The binder covers a patch of a bifunctional DNA primase/polymerase from Actinospicaceae where helices and neighbouring loops present a mixture of nonpolar and charged side chains. It is a 67-residue minibinder with three helices. All structures here are models, and every effect on binding is predicted from them, not measured.

Target sequence: MTDTQRGANGRIVRSTGGWGRTDGHHAAEVPGPAAQAAIGYAERLGWPLAPGYAVDGEICDCGAKQCPDYGAHPVPGAWRLASCATPTLVRVVWRMCTEAPVLAVLGRPVPGACRLGAVRAPALVGVAALEQLSKRSAMEGPAVDGHGRITFLVDLGIGPEALEEAEADFARWQRAGLDLSVLGGPERLDYVPLPTPGHTGRAGVVWATPPAAGRALPPLAAVVEVIDRAVRSTYPGLWRTVHAKTA

Starting binder: MPTKAEFRAAIESLFRAIEDLDPDERAALEGFLDGLREFVDSIPRPSDGTEDFDNFAAKLVEDARRR

Predicted starting complex, target first:
Amino acid sequence: MTDTQRGANGRIVRSTGGWGRTDGHHAAEVPGPAAQAAIGYAERLGWPLAPGYAVDGEICDCGAKQCPDYGAHPVPGAWRLASCATPTLVRVVWRMCTEAPVLAVLGRPVPGACRLGAVRAPALVGVAALEQLSKRSAMEGPAVDGHGRITFLVDLGIGPEALEEAEADFARWQRAGLDLSVLGGPERLDYVPLPTPGHTGRAGVVWATPPAAGRALPPLAAVVEVIDRAVRSTYPGLWRTVHAKTA
Amino acid sequence: MPTKAEFRAAIESLFRAIEDLDPDERAALEGFLDGLREFVDSIPRPSDGTEDFDNFAAKLVEDARRR
């Protein structure tokens, strides 16, 4: 069932685009907390969104014993929502998936990025990278913390070159045992969980660095450089091993 | 408990929201619903063997109607 009645201490219809039409009697439509978050993300950021599976502790609610996309995959069919990123669509979707965590869908043009992408790092490397980015505010962008990872939102750019280089670099890191990933490439749809009411603590994610409306996202190449320095400071032996291969 | 009138109003509100969607938004929603249907249809077991999937499917249908 839904939270429609419990939220009735509510606001008269607020004009937030199309859902407050002039010819309607729409006063009973107060979105629940997760839906309000999804609508807010769509309005503020203009990112395509999908409803996801919840995570309970370290177990994804999809039912798989070893979920390969732990904490970062949509309910079935939701990948098709990536074609449209509007608050009106999001409002309808979250009426159907009332308490679903919000996922950002990567790989598409958005305000502030030619193509929305992400760099996902293990927590220790991610924390070191956050510290370095905080000293260079021009390169600071949104980052989520959760599920043992820090995920940095980035601009993948127009051409394929930065993405291809980053993927090649991160493949070397992965072969060396360091779980670094670039997300948002054309091979498949990728998703990043966003902080959502009801999905907090170890069951969800929080903003390590919150997004700012109207701010351009940092370029992928800049974040990859910061990650390289973070790996050097965190795992200097591994860093030398990987870089010796290129000398 | 919602009254009969409150329930009817909620259903009408959902249908009006769907009517507010432009063609691109409607296509995206239809794609999502088609994907959900394909997933449910792909489950190999009868409903008597997988109650969690049956409850999920029923919930999706009910949500599409009124929520």
């Amino acid at each position: 069932m839904t939270d429609t009645q419990r939220g009735a201490n509510g606001r008269i219809v607020r004009s937030t685009g199309g859902w407050g039409r002039t010819d309607g009697h729409h006063a009973a439509e107060v979105p629940g907390p997760a839906a309000q978050a999804a609508i807010g993300y769509a309005e503020r950021l203009g990112w395509p969104l999908a409803p996801g599976y919840a995570v309970d502790g370290e177990i994804c609610d999809c039912g798989a014993k070893q979920c390969p996309d732990y904490g970062a995959h949509p309910v079935p069919g939701a990948w098709r929502l990536a074609s449209c990123a509007t608050p009106t669509l999001v409002r309808v979707v979250w009426r159907m998936c009332t308490e679903a965590p919000v996922l950002a869908v990567l790989g598409r043009p958005v305000p502030g990025a030619c193509r929305l992408g992400a760099v996902r790092a293990p927590a220790l490397v991610g924390v070191a990278a956050l510290e370095q980015l905080s000293k260079r505010s021009a390169m600071e962008g949104p980052a989520v913390d959760g599920h043992g990872r820090i995920t940095f939102l980035v601009d993948l750019g127009i051409g394929p070159e930065a993405l291809e280089e980053a993927e090649a670099d991160f493949a070397r890191w992965q072969r060396a045992g360091l779980d670094l990933s670039v997300l948002g490439g054309p091979e498949r749809l990728d998703y990043v969980p966003l902080p959502t009411p009801g999905h907090t603590g170890r069951a969800g994610v929080v903003w390590a660095t919150p997004p700012a409306a109207g701010r351009a996202l940092p370029p992928l190449a800049a974040v990859v450089e910061v990650i390289d320095r973070a790996v050097r400071s965190t795992y200097p032996g591994l860093w030398r091993t990987v870089h010796a291969k290129t000398a | 408990m919602p009254t009969k009138a409150e329930f009817r109003a909620a259903i009408e509100s959902l249908f009006r929201a769907i009517e507010d969607l432009d063609p691109d938004e409607r296509a995206a929603l239809e794609g999502f619903l088609d994907g959900l249907r394909e997933f449910v249809d792909s489950i190999p077991r009868p409903s008597d063997g997988t109650e969690d999937f049956d409850n999920f499917a029923a919930k999706l249908v009910e949500d599409a109607r009124r929520r």

Substitutions always refer to the binder. Each mutant is made from the current lead, initially the starting binder, and compared with it.

## Mutant 1: position 16

The substitution p.Arg16Ser shortens a helix 1 residue that has no lasting contact with the target. Toward the target, this mutant is predicted to be the weaker binder, and it is dropped. Serine makes no steady contact either, so the interface offers no explanation.

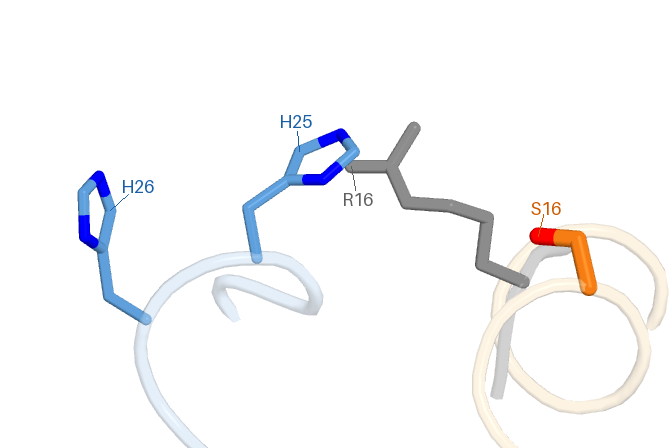
The site of p.Arg16Ser near target His25 and His26, with the old side chain in gray, the new one in orange and target residues in blue. In every panel, a dashed line is a polar contact in that particular model; the text goes by what most predictions agree on, which may be fewer bonds.

## Mutant 2: position 29

Leu29, in helix 2, rests against target Val92. What p.Leu29Tyr produces in the model is far weaker binding, and the lead stands. No reliable bound arrangement emerges. A long, rigid ring tipped with a hydroxyl probably fits poorly against this nonpolar stretch of target helix.

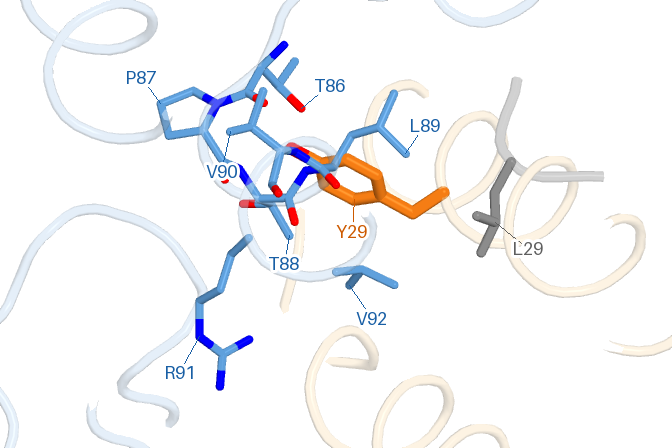
An overlay of p.Leu29Tyr beside target Thr88, Leu89 and Val92.

## Mutant 3: along helix 2

This mutant combines p.Glu25Asp, p.Asp34Arg, p.Gly35Asp and p.Phe39His. Glu25 touches target Cys84, Thr86, Thr88 and Leu89 and hydrogen-bonds to Thr86. Asp34 grazes target Arg80, Gly35 grazes target Gly77 and Arg80, and Phe39 lies on target Pro76.

If tested, the combination is expected to come out far behind the current lead, so it is discarded. Its placement on the target is uncertain. Arg34 might repel target Arg80, and Asp35 might crowd a space glycine leaves open, but no substitution is isolated.

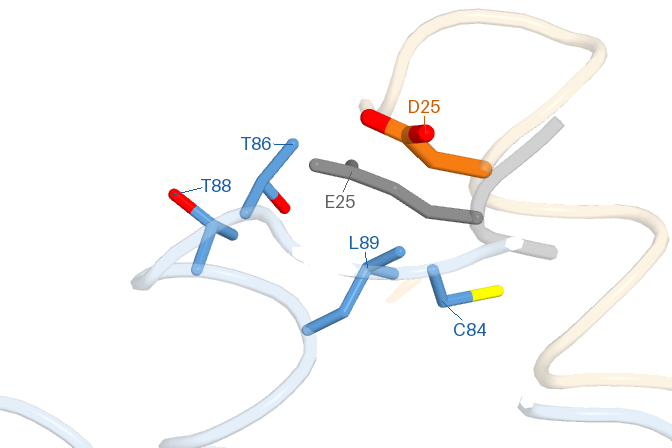
The p.Glu25Asp site with target Cys84, Thr86, Thr88 and Leu89.

## Mutant 4: all three helices

Here p.Glu25Asp and p.Phe39His, at the sites facing target Thr86 and Pro76, join p.Leu14Phe and p.Leu60Phe. Leu14, in helix 1, touches target Arg95, while Leu60, in helix 3, has no steady partner. The mutant outperforms the current lead in predicted binding and replaces it, carrying all four substitutions forward.

The binder shifts, and both new phenylalanines meet target Met96. Asp25 keeps the hydrogen bond to target Thr86 and contact with Leu89, and His39 stays on target Pro76. Binder Asn55 now reaches target Asp61, and binder Phe56 reaches target Tyr53 and Val75, while binder Leu21 loses its hold on target Thr88.

Aromatic rings pack well around methionine's flexible, sulfur-containing side chain, which may explain the gain, although credit belongs to the group. Since Asp25 and His39 are tolerated here, suspicion in mutant 3 moves toward positions 34 and 35.

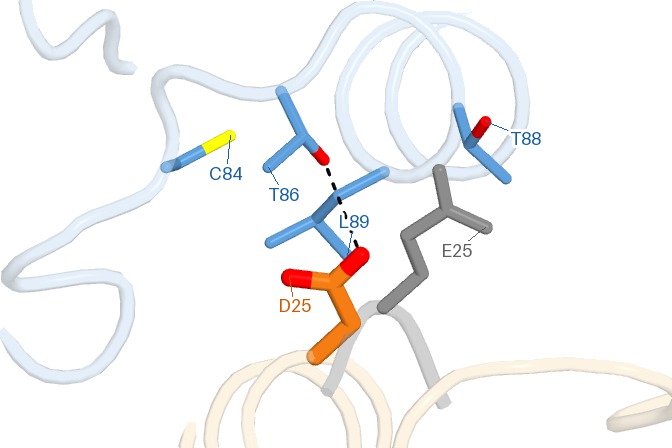
A view of p.Glu25Asp among target Cys84, Thr86, Thr88 and Leu89.

## Mutant 5: position 39

His39 contacts target Pro76. The substitution p.His39Ile leaves the design a much weaker binder by prediction, and it is not kept. The model cannot place it dependably. Phenylalanine and histidine both offer proline a flat ring to stack against, which branched isoleucine cannot supply, and this is a plausible cause.

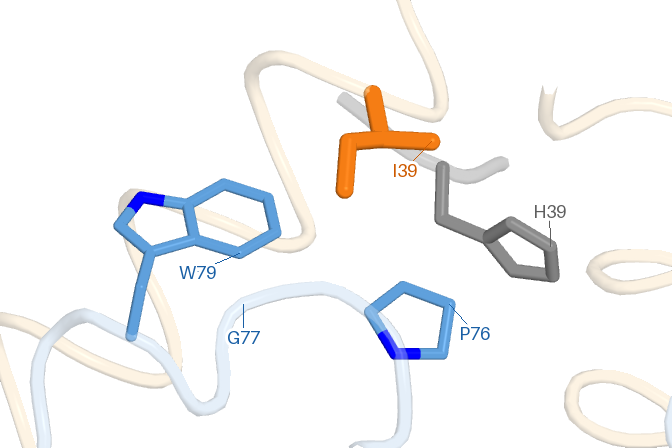
The p.His39Ile site with target Pro76, Gly77 and Trp79.

## Mutant 6: position 14 and the periphery

Here p.Phe14Leu, p.Leu21Met, p.Asp54Glu and p.Arg66Glu are examined. Phe14 sits against target Met96. The others only brush the target: loop residue Leu21 at Thr88 and Val92, loop residue Asp54 at Tyr53, Asp61 and Cys62, and helix 3 residue Arg66 at Ala27.

Computed binding is sharply diminished, and the lead is unchanged. No clear binding geometry is found. Removing a ring from target Met96 may contribute, but the starting binder docks with Leu14, and the other substitutions could matter as much.

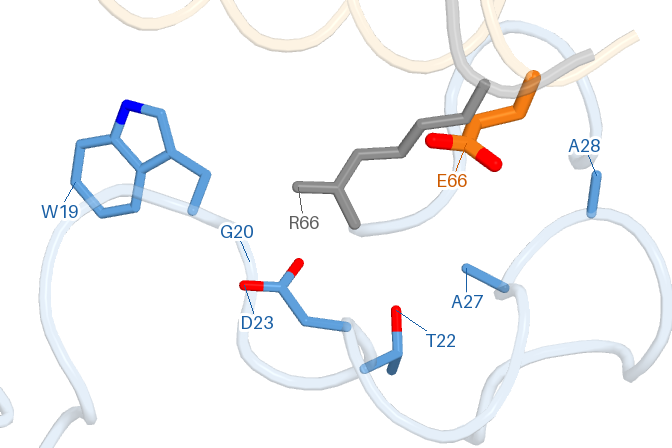
An overlay of p.Arg66Glu near target Trp19, Asp23 and Ala27.

## Mutant 7: position 32

Phe32, in helix 2, nestles among target Val75, Gly77, Ala78, Leu81, Met96 and Cys97. The p.Phe32Leu mutant is built from the current lead. It is predicted to be much the weaker binder and is set aside, with no trustworthy docking. Leucine is also hydrophobic, but is probably too small to span this pocket.

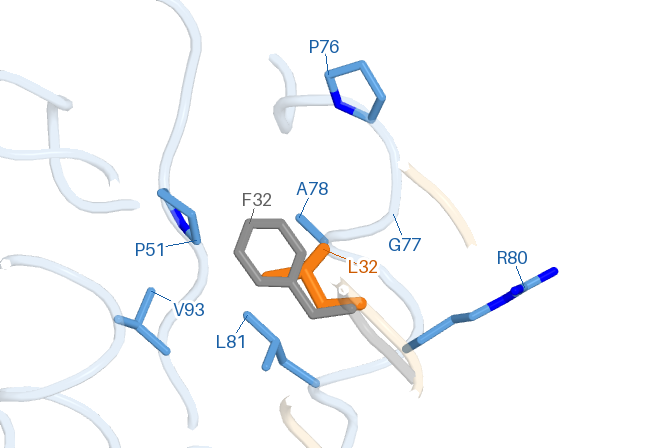
An overlay of p.Phe32Leu with target Gly77, Ala78 and Leu81.

## Mutant 8: positions 14, 28, 32 and 66

This mutant carries p.Phe14Leu, p.Ala28Ile, p.Phe32Arg and p.Arg66Gly. Phe14 touches target Met96, Ala28 in helix 2 touches target Leu81, Phe32 fills its pocket, and Arg66 skims target Ala27.

What the set produces is far weaker modelled binding, and none of it is retained. The complex is poorly defined. Burying arginine's charge in a nonpolar pocket is a likely cost, though added bulk at position 28 and the other changes cannot be excluded.

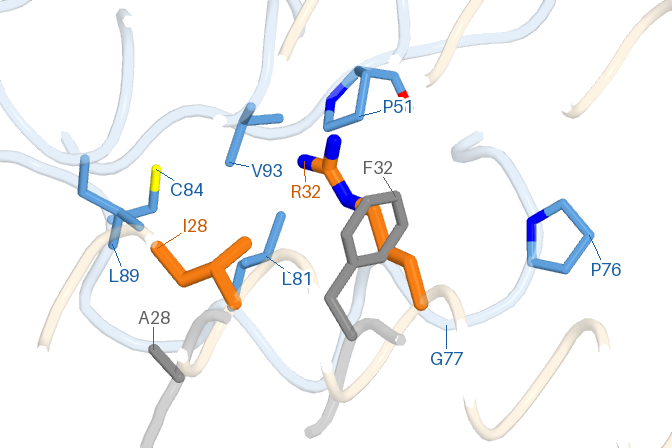
An overlay of p.Phe32Arg and p.Ala28Ile with target Pro76, Gly77, Leu81 and Leu89.

## Mutant 9: positions 32 and 62

The pocket substitution p.Phe32Leu is paired with p.Glu62Leu, at a helix 3 position with no regular target contact. The pair is predicted to finish behind the current lead and is dropped.

The binder docks in a shifted position, with Leu32 reaching only target Gly77 and Leu81, consistent with an underfilled pocket. Binder Ala28 gains target Leu89, and binder Asp25 loses target Thr86. Leu62 finds no steady partner, so the contacts do not explain why the loss is milder than with p.Phe32Leu alone.

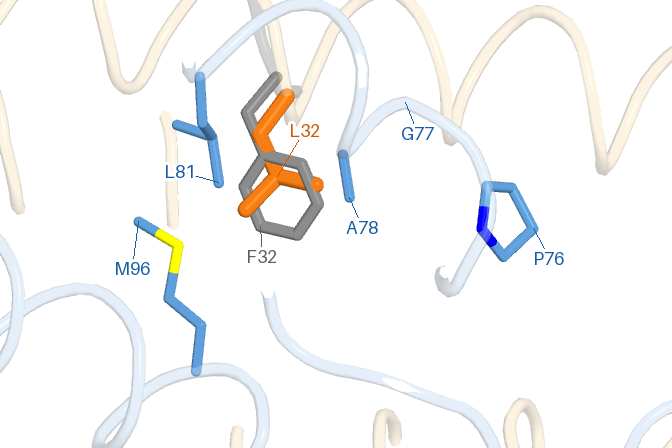
An overlay of p.Phe32Leu with target Gly77, Leu81 and Met96.

## Mutant 10: position 50

Thr50 lies in a loop without persistent target contact. The binder carrying p.Thr50Asn roughly matches the current lead in predicted binding, and the lead keeps its place.

Asn50 also stays clear of the target, which probably makes this polar exchange harmless. Elsewhere, binder Ala28, Asp63 and Arg67 gain contact with target Leu89, Thr98 and Trp19, respectively, while binder Asp25 loses target Thr86 and binder Leu29 loses target Met96.

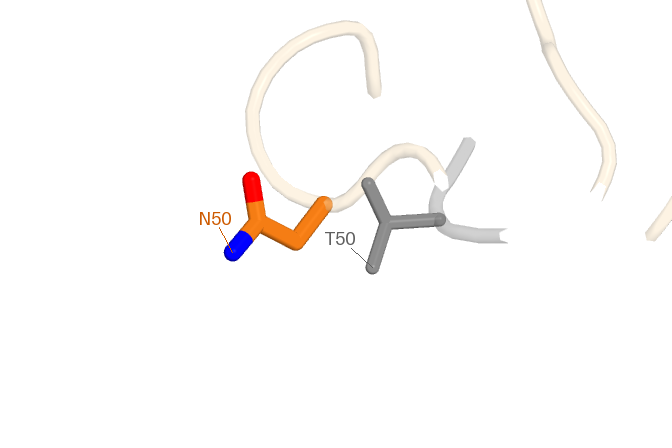
An overlay of p.Thr50Asn, with no target residue near enough to be drawn.

## Mutant 11: positions 32 and 66

The substitution p.Phe32Tyr adds a hydroxyl to the ring in the pocket, and p.Arg66Asn shortens the residue that skims target Ala27. Together they leave a far weaker predicted binder, which is not pursued. It has no well-defined position on the target. The hydroxyl is the likelier cause, but this pair cannot establish that.

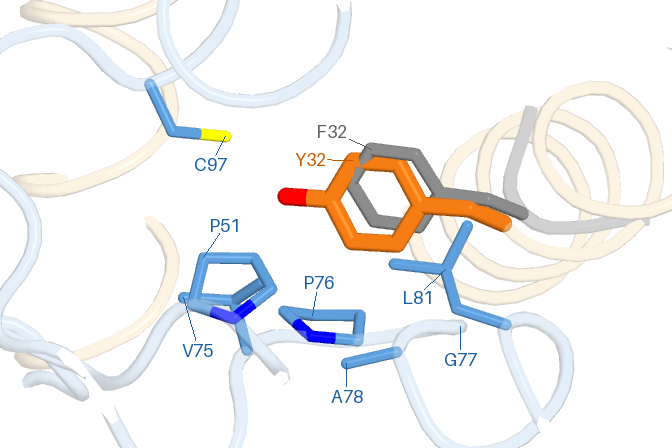
An overlay of p.Phe32Tyr with target Val75, Ala78, Leu81 and Cys97.

## Mutant 12: helices 2 and 3

Here p.Glu38Tyr, p.Phe56Met, p.Phe60Leu and p.Glu62Trp are examined. Glu38 forms a salt bridge with target Arg80. Phe56 contacts target Tyr53, Val75, Pro76 and Cys97, and its backbone hydrogen-bonds to that of target Asp61. Phe60 touches target Met96, and Glu62 has no steady partner.

Predicted binding is greatly diminished, so the lead remains. No convincing complex forms in the model. A charge pair and two interface rings disappear at once, and their separate costs are unknown.

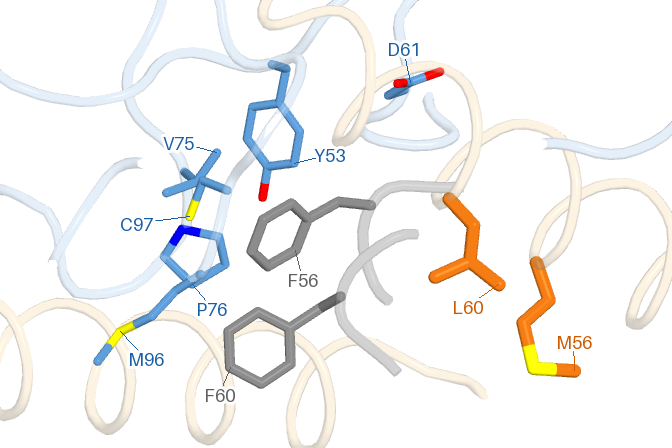
An overlay of p.Phe56Met and p.Phe60Leu with target Tyr53, Val75, Pro76 and Met96.

## Mutant 13: the hydroxyl at position 32

The p.Phe32Tyr mutant changes only the ring enclosed by target Val75, Leu81, Met96 and their neighbours. It is predicted to be by far the weaker binder and is discarded, again without a dependable fit. The hydroxyl alone is thus enough to account for mutant 11, presumably because the pocket lacks room or a hydrogen-bond partner for it.

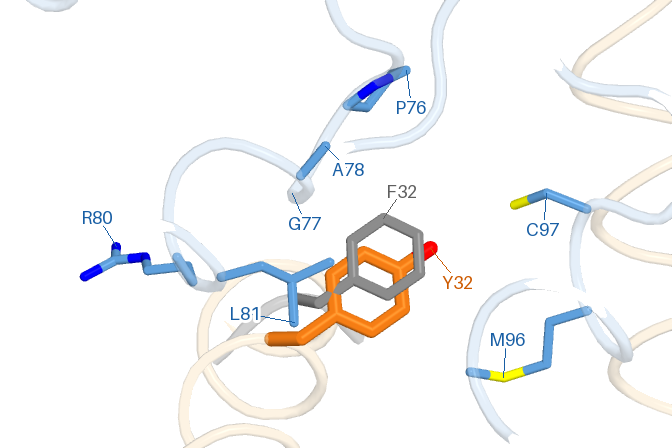
The p.Phe32Tyr site with target Gly77, Ala78, Leu81 and Met96.

## Mutant 14: branching at position 29

In the current lead, Leu29 touches target Val92 and Met96. What p.Leu29Ile produces is tighter predicted binding, and this mutant becomes the lead.

Ile29 keeps both partners and adds target Leu89. Binder Leu21 gains target Val92, while binder Asp25 gives up target Thr86, including the hydrogen bond. Isoleucine has leucine's volume but branches nearer the backbone, which seems to improve the fit without tyrosine's bulk or polarity.

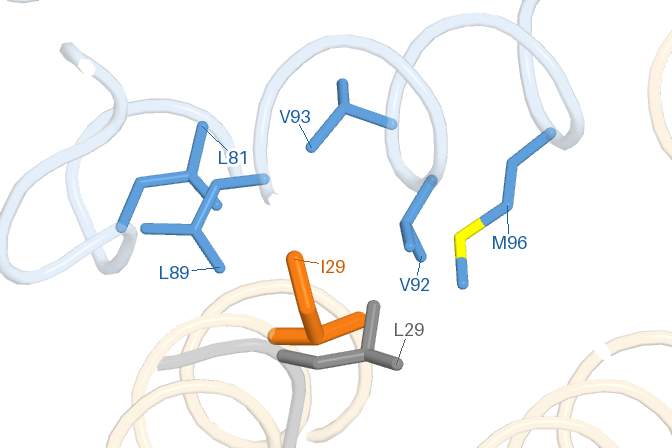
An overlay of p.Leu29Ile with target Leu89, Val92 and Met96.

## Mutant 15: polar residues of helix 3

This mutant combines p.Asn55Arg and p.Asp63Ser. Asn55 touches target Asp61, and Asp63 lies against target Thr98, hydrogen-bonding to its side chain and backbone. If tested, the pair is expected to come out ahead of the current lead, and both substitutions are kept.

Arg55 contacts target Ile59 as well as Asp61. Ser63 retains a hydrogen bond to target Thr98, touches target Met96 and bonds to its backbone. Positive charge may suit the acidic loop, and a small, neutral hydroxyl may sit more easily beside methionine, but neither effect is isolated.

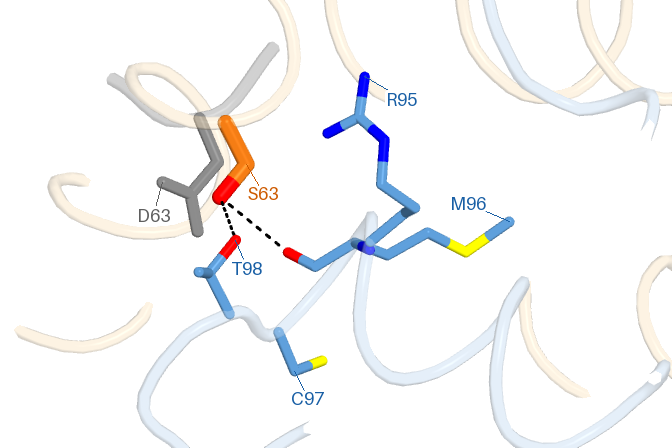
The p.Asp63Ser site with target Met96, Cys97 and Thr98.

## What the predictions favor

Mutant 15 is the best design overall, with a well-defined modelled interface and far stronger predicted binding than the start. It carries p.Leu14Phe, p.Glu25Asp, p.Leu29Ile, p.Phe39His, p.Asn55Arg, p.Leu60Phe and p.Asp63Ser.

Final binder: MPTKAEFRAAIESFFRAIEDLDPDDRAAIEGFLDGLREHVDSIPRPSDGTEDFDRFAAKFVESARRR

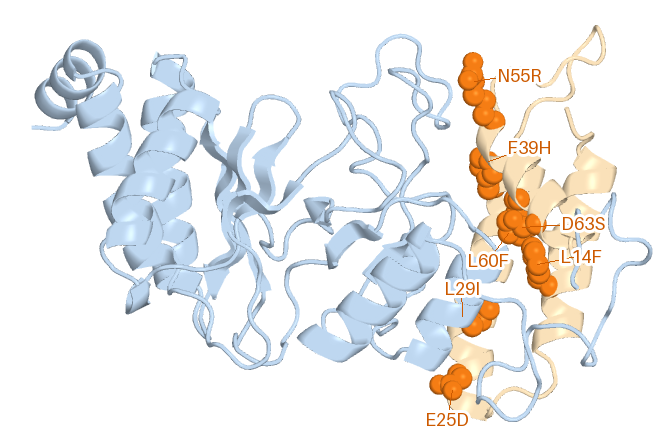
The final complex, with the target in pale blue, the binder in pale orange and side chains that differ from the start as orange spheres.

The predictions favor a hydrophobic centre around target Met96. Single substitutions give the firmest guidance: phenylalanine at binder position 32 for the pocket, isoleucine at 29 against target Leu89 and Val92, and a flat ring at 39 on target Pro76. Phenylalanines at binder positions 14, 56 and 60 extend this centre, though their support comes from combined changes.

At the rim, the favored design pairs binder Glu38 with target Arg80, places binder Arg55 and Lys59 by target Asp61, and uses binder Ser63 for hydrogen bonds to target Met96 and Thr98. The hydrogen bond to target Thr86 appears dispensable. The models argue against a smaller or more polar side chain at binder position 32, tyrosine at 29, isoleucine at 39 and serine at 16, even though that last position makes no steady contact.